# Antibody replacements against S-adenosylmethionine decarboxylase

The target is S-adenosylmethionine decarboxylase proenzyme from an Actinomycetes bacterium.

Target sequence: MSPLAMPRLGRHVVADVDSCTHELLDDAAGLELLLREAARVAGATLLSAHHHRFEPFGASAMCVLSESHISIHTWPELGAATLDAYTCGDHADPRRAIDHVLRVLEPGGVRLVELARGGDSLESRPIPWPSSARA

Starting antibody Fv, with heavy chain (HC) and light chain (LC) each numbered sequentially: VH: EVQLVESGGGLVKPGGSLKLSCAASGFSFSTRFMSWVRQTPEKRLEWVAMITSSGDKTYYPDSVKGRFTISRDNAKNTLYLQMSSLRSEDTAMYYCARLGGYLSLDYWGQGTLVTVSA VL: DIQMTQSPASQSASLGESVTITCLASQTIDDRLAWYQQKPGKSPQLLIYAASNLADGVPSRFSGSGSGTKFSFKISSLQAEDFVSYYCQQSKKLPFTFGGGTKLEIK

The predicted pose of the binder on its target:
């Protein structure tokens, strides 16, 4: 076997959502506030947060964390968004960040994947939603 | 536990002004849209105002536009409703409410009574 | 504005019976309809959102259905505490509007 296996460096949760409310997805400043709270809920250390408001609709927001990030990109006209949370180490839980955002947005459809980052291969595991929060 | 506690209601004469407050706790206030809703003496419910999470945008029905102002202070977890040019038809119980993801009103306060009478 | 016509305005029923309350929207609101319960002297409480989803902690005897313009709210096996008032509300378009309410009374 390979003696030079790469260690895992972090956990990355990726979500695609649909059937979200237009007004929530178009609130760029509010999405930044939401990601700031998601970082706190995940136990991550927030370094900076940003948003950009697009015309005529849509937003991007991002939190830079000590060794990681959380981001969201929205298409209010489609009710759709893409979001991801990546954290290194054992302290922060990126799934808690994503769950927090989803609890506020309450999307009609959610697809979740967790990626093990680093290592010898890019391993992925689909995650059911809702887990125990909603039937 | 989500709690919303309104205050500032009372008796006021037509043409007068009043400012309502709503203290929020038990949730991350700054991540939620908020609303005021009133219930008339005839028990009809009327939406009065909505504000975005950051406070960037506010929304009103024609019946109160230009007379009422919704605002928030996210550092204090407090929602406000400034009412002016009050009329007898503004007499109602005023509720503070939190919006869910479908813009339903998922938590309501207990209300504060506003009576507009000569 | 979207007008919400709620019927009936009042309804009598006995314990253990089922009742259905209807809301009609003057134009399509897709699934953007909520149902609230209001006990005397209390504020309204959310029961159902997005036409058919039960809010947390709401008993399964409550249900909602419909989309577009016609919506139904049903209580199966009425309990004593259910004889209170109910309202529908659309959240598709501003201004958000409520139905006129239904008062449910015990026979």
């Amino acid at each position: 076997m390979s003696p030079l296996a790469m260690p895992r460096l972090g956990r990355h949760v990726v979500a695609d959502v649909d059937s979200c409310t237009h007004e929530l997805l178009d609130d760029a400043a509010g999405l930044e506030l939401l990601l700031r709270e998601a970082a706190r809920v995940a136990g991550a250390t927030l370094l900076s947060a940003h948003h950009h408001r697009f015309e005529p609709f849509g937003a991007s927001a991002m939190c830079v964390l000590s060794e990681s990030h959380i981001s969201i990109h929205t298409w209010p006209e489609l009710g759709a968004a893409t979001l991801d949370a990546y954290t290194c180490g054992d302290h922060a839980d990126p799934r808690r960040a994503i769950d927090h955002v989803l609890r506020v947005l309450e999307p009609g459809g959610v697809r979740l994947v967790e990626l093990a980052r680093g290592g010898d291969s890019l391993e992925s595991r689909p995650i059911p939603w809702p887990s125990s929060a909603r039937a | 536990e989500v709690q919303l506690v309104e205050s500032g209601g009372g008796l006021v004469k037509p043409g007068g002004s009043l400012k309502l407050s709503c203290a929020a706790s038990g949730f991350s206030f700054s991540t939620r849209f908020m609303s005021w809703v009133r219930q008339t003496p005839e028990k009809r419910l009327e939406w009065v105002a909505m504000i975005t999470s950051s406070g960037d945008k506010t929304y009103y029905p024609d019946s109160v536009k230009g007379r009422f102002t919704i605002s928030r202070d996210n550092a204090k977890n407090t929602l406000y409703l400034q009412m002016s040019s009050l009329r007898s038809e503004d007499t109602a119980m005023y509720y503070c409410a939190r919006l869910g993801g479908y813009l339903s009103l998922d938590y309501w306060g207990q209300g504060t009574l506003v009576t507009v009478s000569a | 504005d979207i007008q919400m016509t709620q019927s009936p305005a009042s309804q009598s029923a006995s314990l253990g019976e089922s009742v259905t309350i209807t809301c009609l929207a003057s134009q399509t609101i897709d699934d953007r309809l909520a149902w609230y319960q209001q006990k005397p002297g209390k504020s309204p409480q959310l029961l159902i959102y997005a036409a058919s989803n039960l809010a947390d902690g709401v008993p399964s005897r409550f249900s909602g259905s419909g989309s577009g313009t016609k919506f139904s709210f049903k209580i199966s096996s009425l309990q004593a505490e259910d004889f209170v008032s109910y309202y529908c509300q659309q959240s598709k378009k501003l201004p958000f509007t409520f139905g006129g309410g239904t008062k449910l009374e015990i026979k």

All structures and binding outcomes here are computed, not measured.

## Round 1: HC T31V

What happens when valine takes the place of threonine in CDR-H1?

Result: Predicted affinity is higher, and this design becomes the parent. Both residues rest against the target's helical L34 and E37, but valine has a methyl where threonine has a hydroxyl, which probably suits the leucine better. The pose also shifts, and HC S28 gains a hydrogen bond to E37.

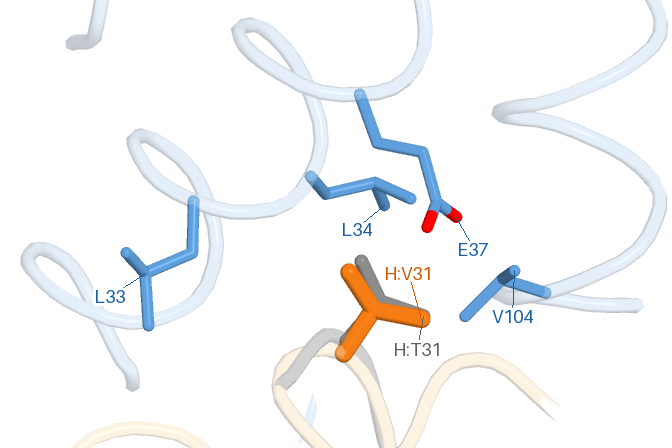
HC T31V near target L34 and E37, with the old side chain gray, the new one orange and target residues blue. Only one of the repeated predictions is pictured each time, with dashes for its possible hydrogen bonds; only those that persist from model to model count as bonds in the text.

## Round 2: HC G101H

How does histidine fare in place of a CDR-H3 glycine?

Result: The variant scores far below the parent. The backbone of HC G101 hydrogen-bonds to target T21, whereas histidine only grazes target L78 in a different pose. The original arrangement may have no room for a ring.

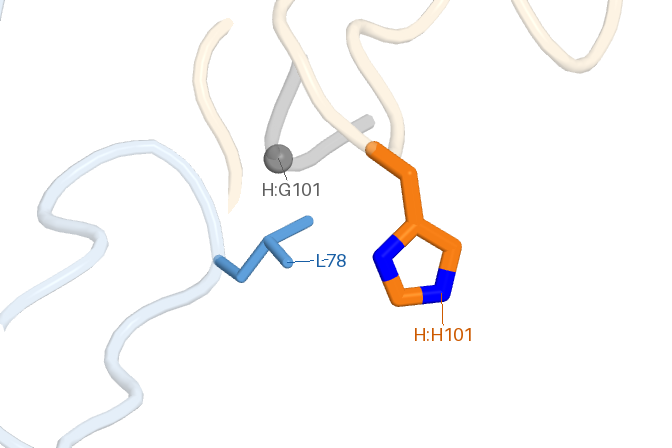
HC G101H and target L78, with the parent overlaid on the variant's pose.

## Round 3: LC D56M

What does exchanging aspartate for methionine do in CDR-L2?

Result: Predicted affinity is much lower. LC D56 has no consistent contact with the target, and methionine merely brushes target R53 as the antibody binds in another orientation. These contacts do not explain so large a drop.

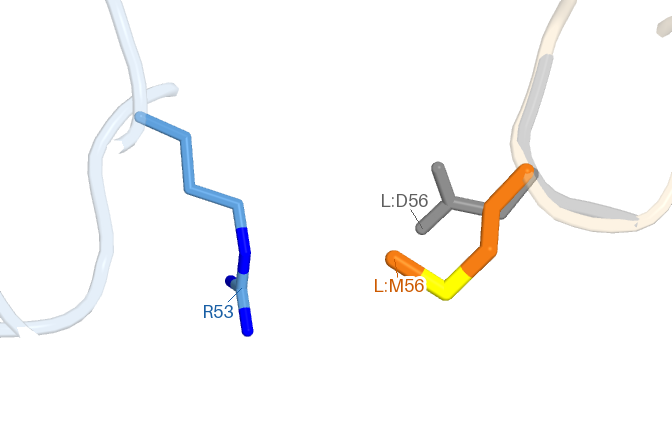
LC D56M and target R53, with the parent overlaid on the variant's pose.

## Round 4: HC V31T and HC Y102E

What follows when threonine returns to CDR-H1 and glutamate enters CDR-H3?

Result: The pair scores far below the parent, and no reliable pose emerges. In the parent, HC V31 lies against target L34 and E37, and HC Y102 against target E106. Glutamate could repel E106, but the other replacement undoes round 1, so the loss cannot be assigned to just one.

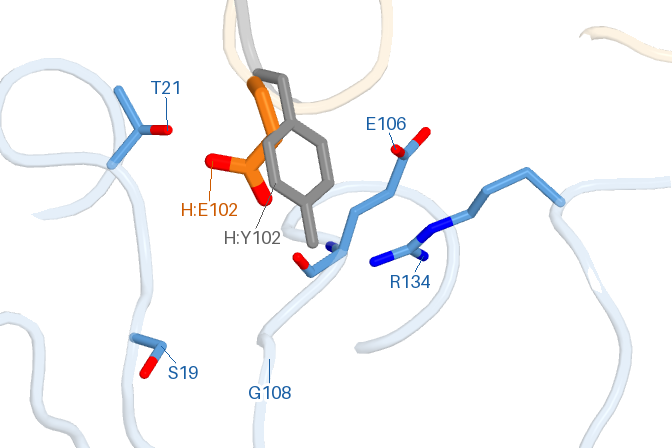
HC Y102E overlaid on the parent's pose, near target S19, T21 and E106.

## Round 5: HC Y102G and LC R32K

How does glycine in CDR-H3 combine with lysine in CDR-L1?

Result: Predicted affinity is lower. Where tyrosine leans on target E106, glycine only skims T21 and E106. Lysine loses the arginine's faint contact with target S19, C20 and T21, and HC D106 ends up near the like-charged target E106. Lost packing and repulsion may both contribute.

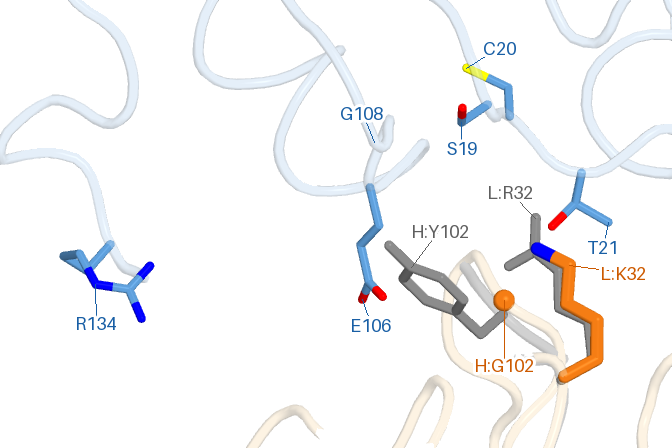
HC Y102G and LC R32K, with target S19, C20, T21 and E106.

## Round 6: HC S53H and HC G101D

What comes of histidine in CDR-H2 together with aspartate in CDR-H3?

Result: This design scores far below the parent and cannot be placed with confidence. The parent makes backbone hydrogen bonds from HC S53 to target D27 and from HC G101 to target T21. Larger side chains may crowd either site, and aspartate would add negative charge near target E106.

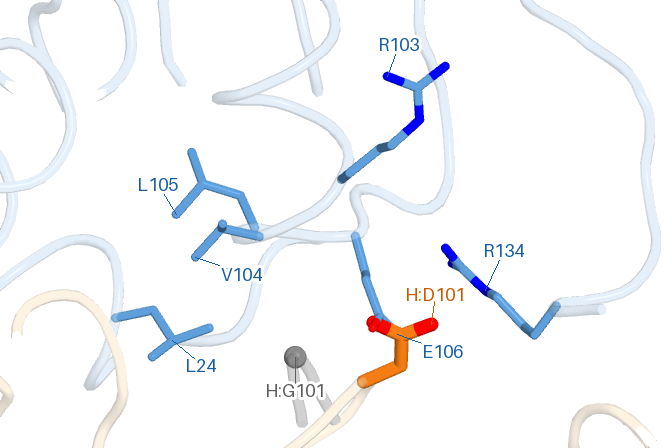
HC G101D overlaid on the parent's pose, near target L24, V104 and E106.

## Round 7: HC S28F and HC L103N

What if CDR-H1 gains a phenylalanine and CDR-H3 an asparagine?

Result: Predicted affinity falls steeply, and the pose is uncertain. Phenylalanine lacks the hydroxyl that lets HC S28 hydrogen-bond to target E37. Asparagine is shorter and more polar than the leucine that sits against target T21. Either change could account for the drop.

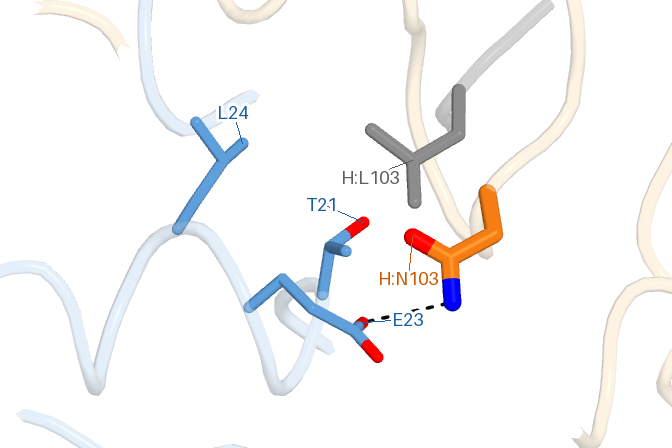
HC L103N beside target T21, E23 and L24.

## Round 8: HC F33W and HC L105G

What is the effect of tryptophan in CDR-H1 with glycine in CDR-H3?

Result: The variant scores above the parent and becomes the new parent. Tryptophan keeps the phenylalanine's packing against target E23, L24 and D27 and adds a hydrogen bond to D27, something its ring NH makes possible. HC 105 has no lasting target contact as either residue, though glycine may let the loop settle differently.

Elsewhere, HC S28 now packs against target E37, and HC Y102 meets target T21 and hydrogen-bonds to the S19 backbone. Contacts from HC S54 to target A29 and from HC L103 to T21 disappear. Neither replacement is tested alone, so they share the credit.

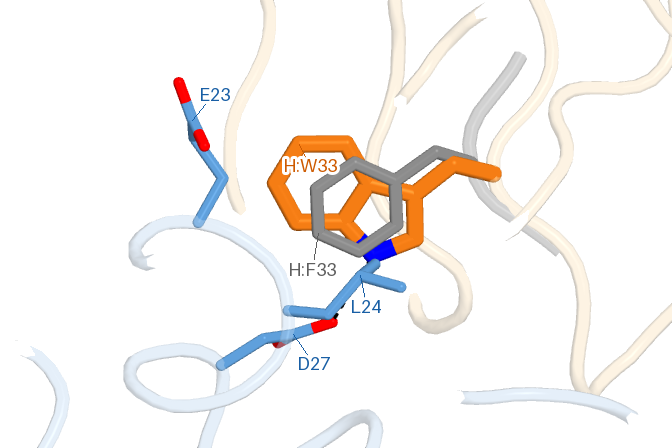
HC F33W beside target E23, L24 and D27.

## Round 9: HC G101I

How does isoleucine do at this CDR-H3 position?

Result: Predicted affinity is far lower than the parent's, with no dependable pose. The glycine backbone now hydrogen-bonds to both target T21 and E106. A branched side chain takes up space and restricts backbone angles, and either effect could prevent that close approach.

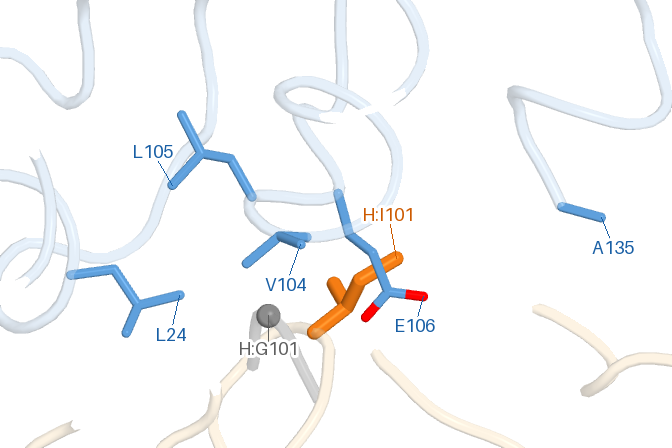
HC G101I overlaid on the parent's pose, near target L24, V104 and E106.

## Round 10: HC V31T and HC G100V

What happens when threonine in CDR-H1 accompanies valine in CDR-H3?

Result: Together they score far below the parent, leaving the binding mode unresolved. Threonine again displaces the valine that meets target L34 and E37. HC G100 only lightly touches target L24 and E106, so a valine there might crowd them or distort the loop. The two effects cannot be separated.

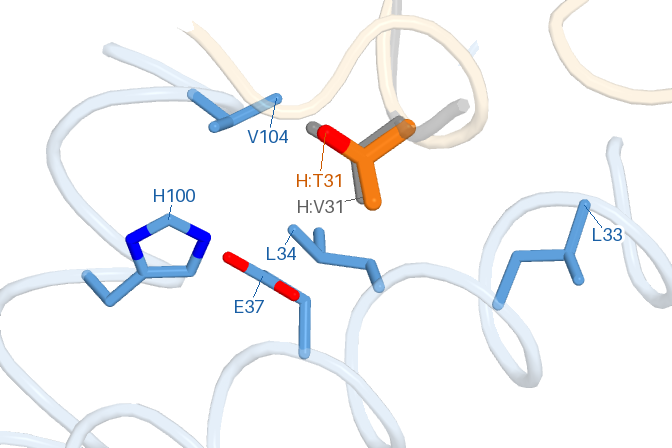
HC V31T near target L33, L34 and E37.

## Round 11: HC S53W

What does tryptophan do in place of a CDR-H2 serine?

Result: Predicted affinity drops sharply, and no trustworthy pose is found. The serine makes only glancing contact with target D27 and the helical G30 and L33. Light contact need not mean spare room, and the indole is probably too large to fit.

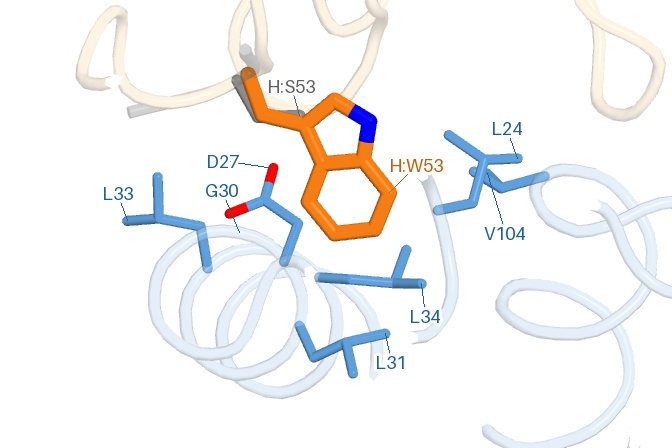
HC S53W near target D27, G30 and L33.

## Round 12: LC R32F

How does phenylalanine compare with arginine in CDR-L1?

Result: It scores below the parent. Arginine lies against target T21 and forms a salt bridge with E23, while the uncharged ring just grazes target H22. Losing the charge pair is a likely cause.

The HC contacts rearrange too. Y102 gains a backbone hydrogen bond to target T21 and L103 packs there, but S28 loses its packing on target E37, G101 its bond to T21, and Y102 its bond to S19.

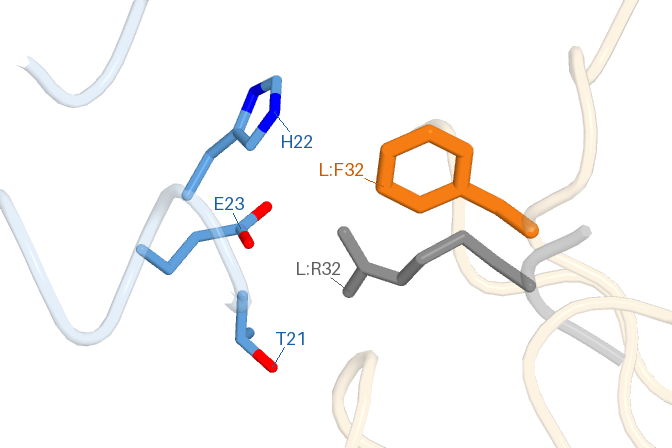
LC R32F beside target T21, H22 and E23.

## Round 13: HC V31Y and LC R32G

What comes of tyrosine in CDR-H1 plus glycine in CDR-L1?

Result: Predicted affinity is much lower, and the antibody has no well-defined placement. Tyrosine may be too bulky for the valine's spot against target L34 and E37. Glycine, meanwhile, can neither pack against target T21 nor pair with E23 as arginine does.

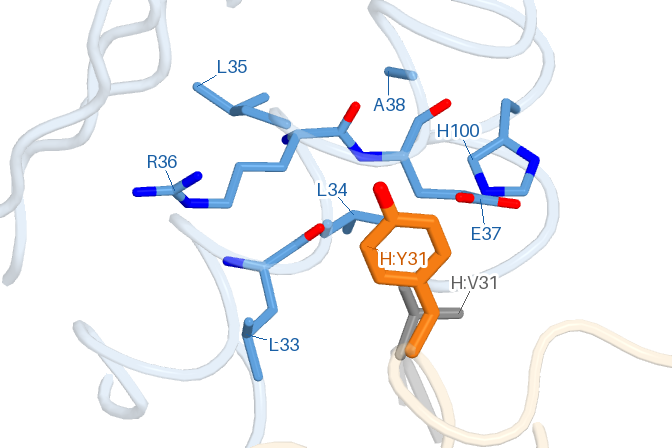
HC V31Y overlaid on the parent's pose, near target L33, L34 and E37.

## Round 14: HC S53A

What happens when the CDR-H2 serine becomes alanine?

Result: The variant scores about level with the parent, which stays in place. Alanine keeps the same light contact with target D27, G30 and L33. Read alongside round 11, this suggests that small size matters more here than the hydroxyl.

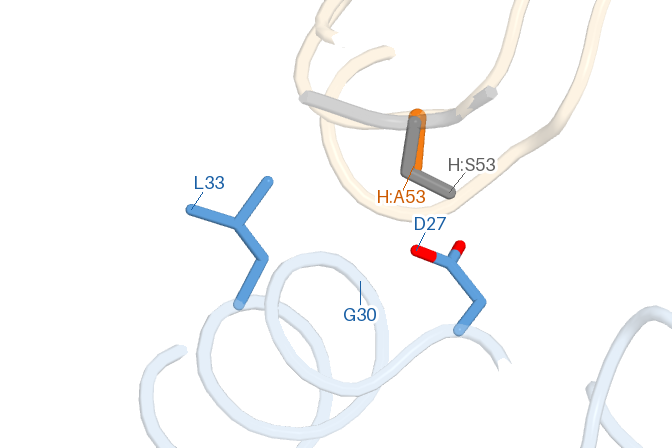
HC S53A near target D27, G30 and L33.

## Round 15: HC S28Y and HC V31D

How do tyrosine and aspartate fare together in CDR-H1?

Result: Predicted affinity is far lower. The pose shifts, and both positions leave target E37, with HC 31 also leaving L34. Tyrosine now rests on target R134, while aspartate forms a salt bridge with R134 and packs and hydrogen-bonds with S19. Repulsion between aspartate and E37 may encourage the move, and the new contacts apparently do not compensate.

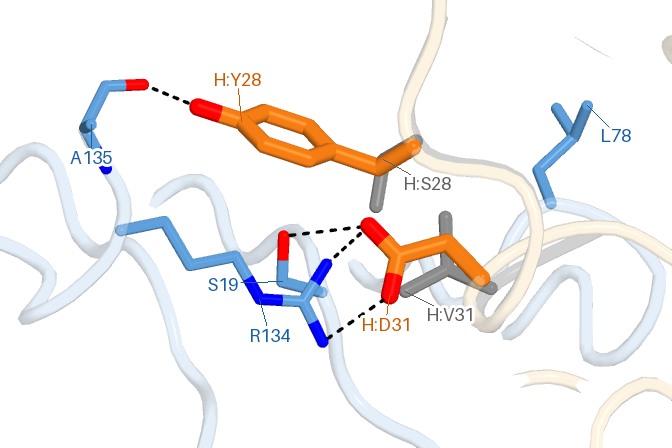
HC V31D and HC S28Y near target S19 and R134, with the parent overlaid on the variant's pose.

## Round 16: HC G101V and LC F96H

What follows from valine in CDR-H3 and histidine in CDR-L3?

Result: The design scores far below the parent. In a shifted pose, valine presses against target E106 without the glycine's backbone bonds to T21 and E106. HC S28 and L103 lose their packing on target E37 and L24, respectively, and HC Y102 loses its bond to S19. LC 96 makes no stable target contact before or after, though an indirect effect is possible.

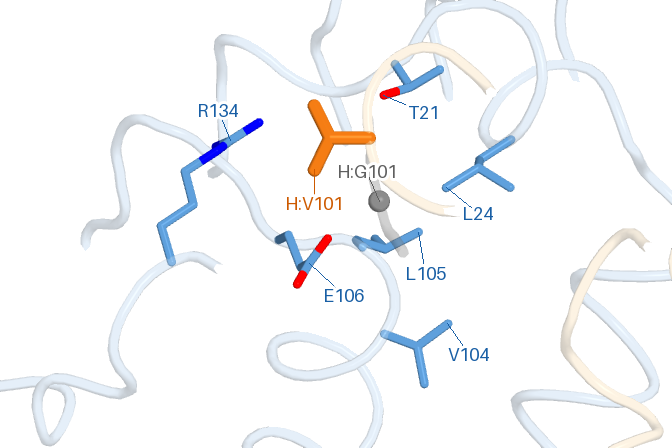
HC G101V beside target T21, L24 and E106.

## Round 17: HC G101F

What does phenylalanine bring to this CDR-H3 position?

Result: Predicted affinity is much lower. The ring packs against target W75 and L78 in a different pose, and the backbone bonds to T21 and E106 are gone. As with histidine and isoleucine, the likely reason is that the parent's pose leaves no space for a side chain.

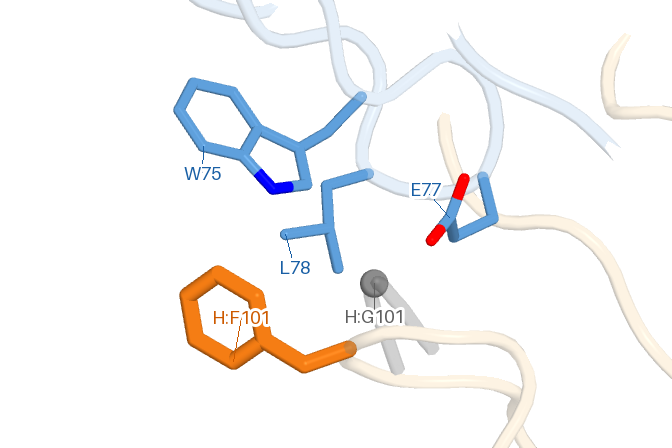
HC G101F near target W75 and L78, with the parent overlaid on the variant's pose.

## The overall best design

The round 8 design, carrying HC T31V, F33W and L105G, is the best of the run. It scores far above the starting antibody, and its interface is predicted with confidence.

Its sequence: VH: EVQLVESGGGLVKPGGSLKLSCAASGFSFSVRWMSWVRQTPEKRLEWVAMITSSGDKTYYPDSVKGRFTISRDNAKNTLYLQMSSLRSEDTAMYYCARLGGYLSGDYWGQGTLVTVSA VL: DIQMTQSPASQSASLGESVTITCLASQTIDDRLAWYQQKPGKSPQLLIYAASNLADGVPSRFSGSGSGTKFSFKISSLQAEDFVSYYCQQSKKLPFTFGGGTKLEIK

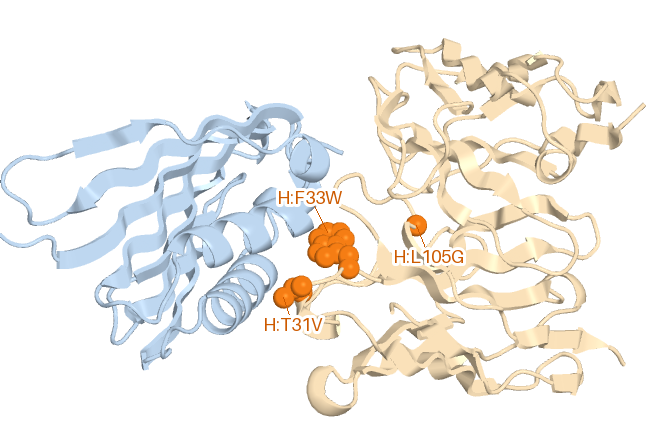
The final complex, with the target pale blue, the antibody pale orange and the side chains that differ from the start as orange spheres.

## What this target wants from a binder

In CDR-H1, the predictions favor a compact, nonpolar valine at HC 31 against target L34 and E37, with HC S28 hydrogen-bonding to E37. They also favor tryptophan at HC 33, covering target E23 and L24 and bonding to D27, although its benefit is seen only together with HC G105.

In CDR-H3, they favor glycine at HC 101, whose backbone reaches target T21 and E106. Beside it, the aromatic HC Y102 meets S19, T21 and E106, and the nonpolar HC L103 meets E23 and L24, though neither is varied alone.

Complementary charges complete the modelled interface. LC R32 pairs with target E23 and scores above phenylalanine. HC D56, which is never replaced, pairs with target R53 but also sits near the like-charged D27.

The predictions argue against any side chain at HC 101, and against bulk at HC 53, where serine and alanine do about equally well. More tentatively, since the evidence comes from paired replacements, they discourage acidic residues facing target E37 or E106.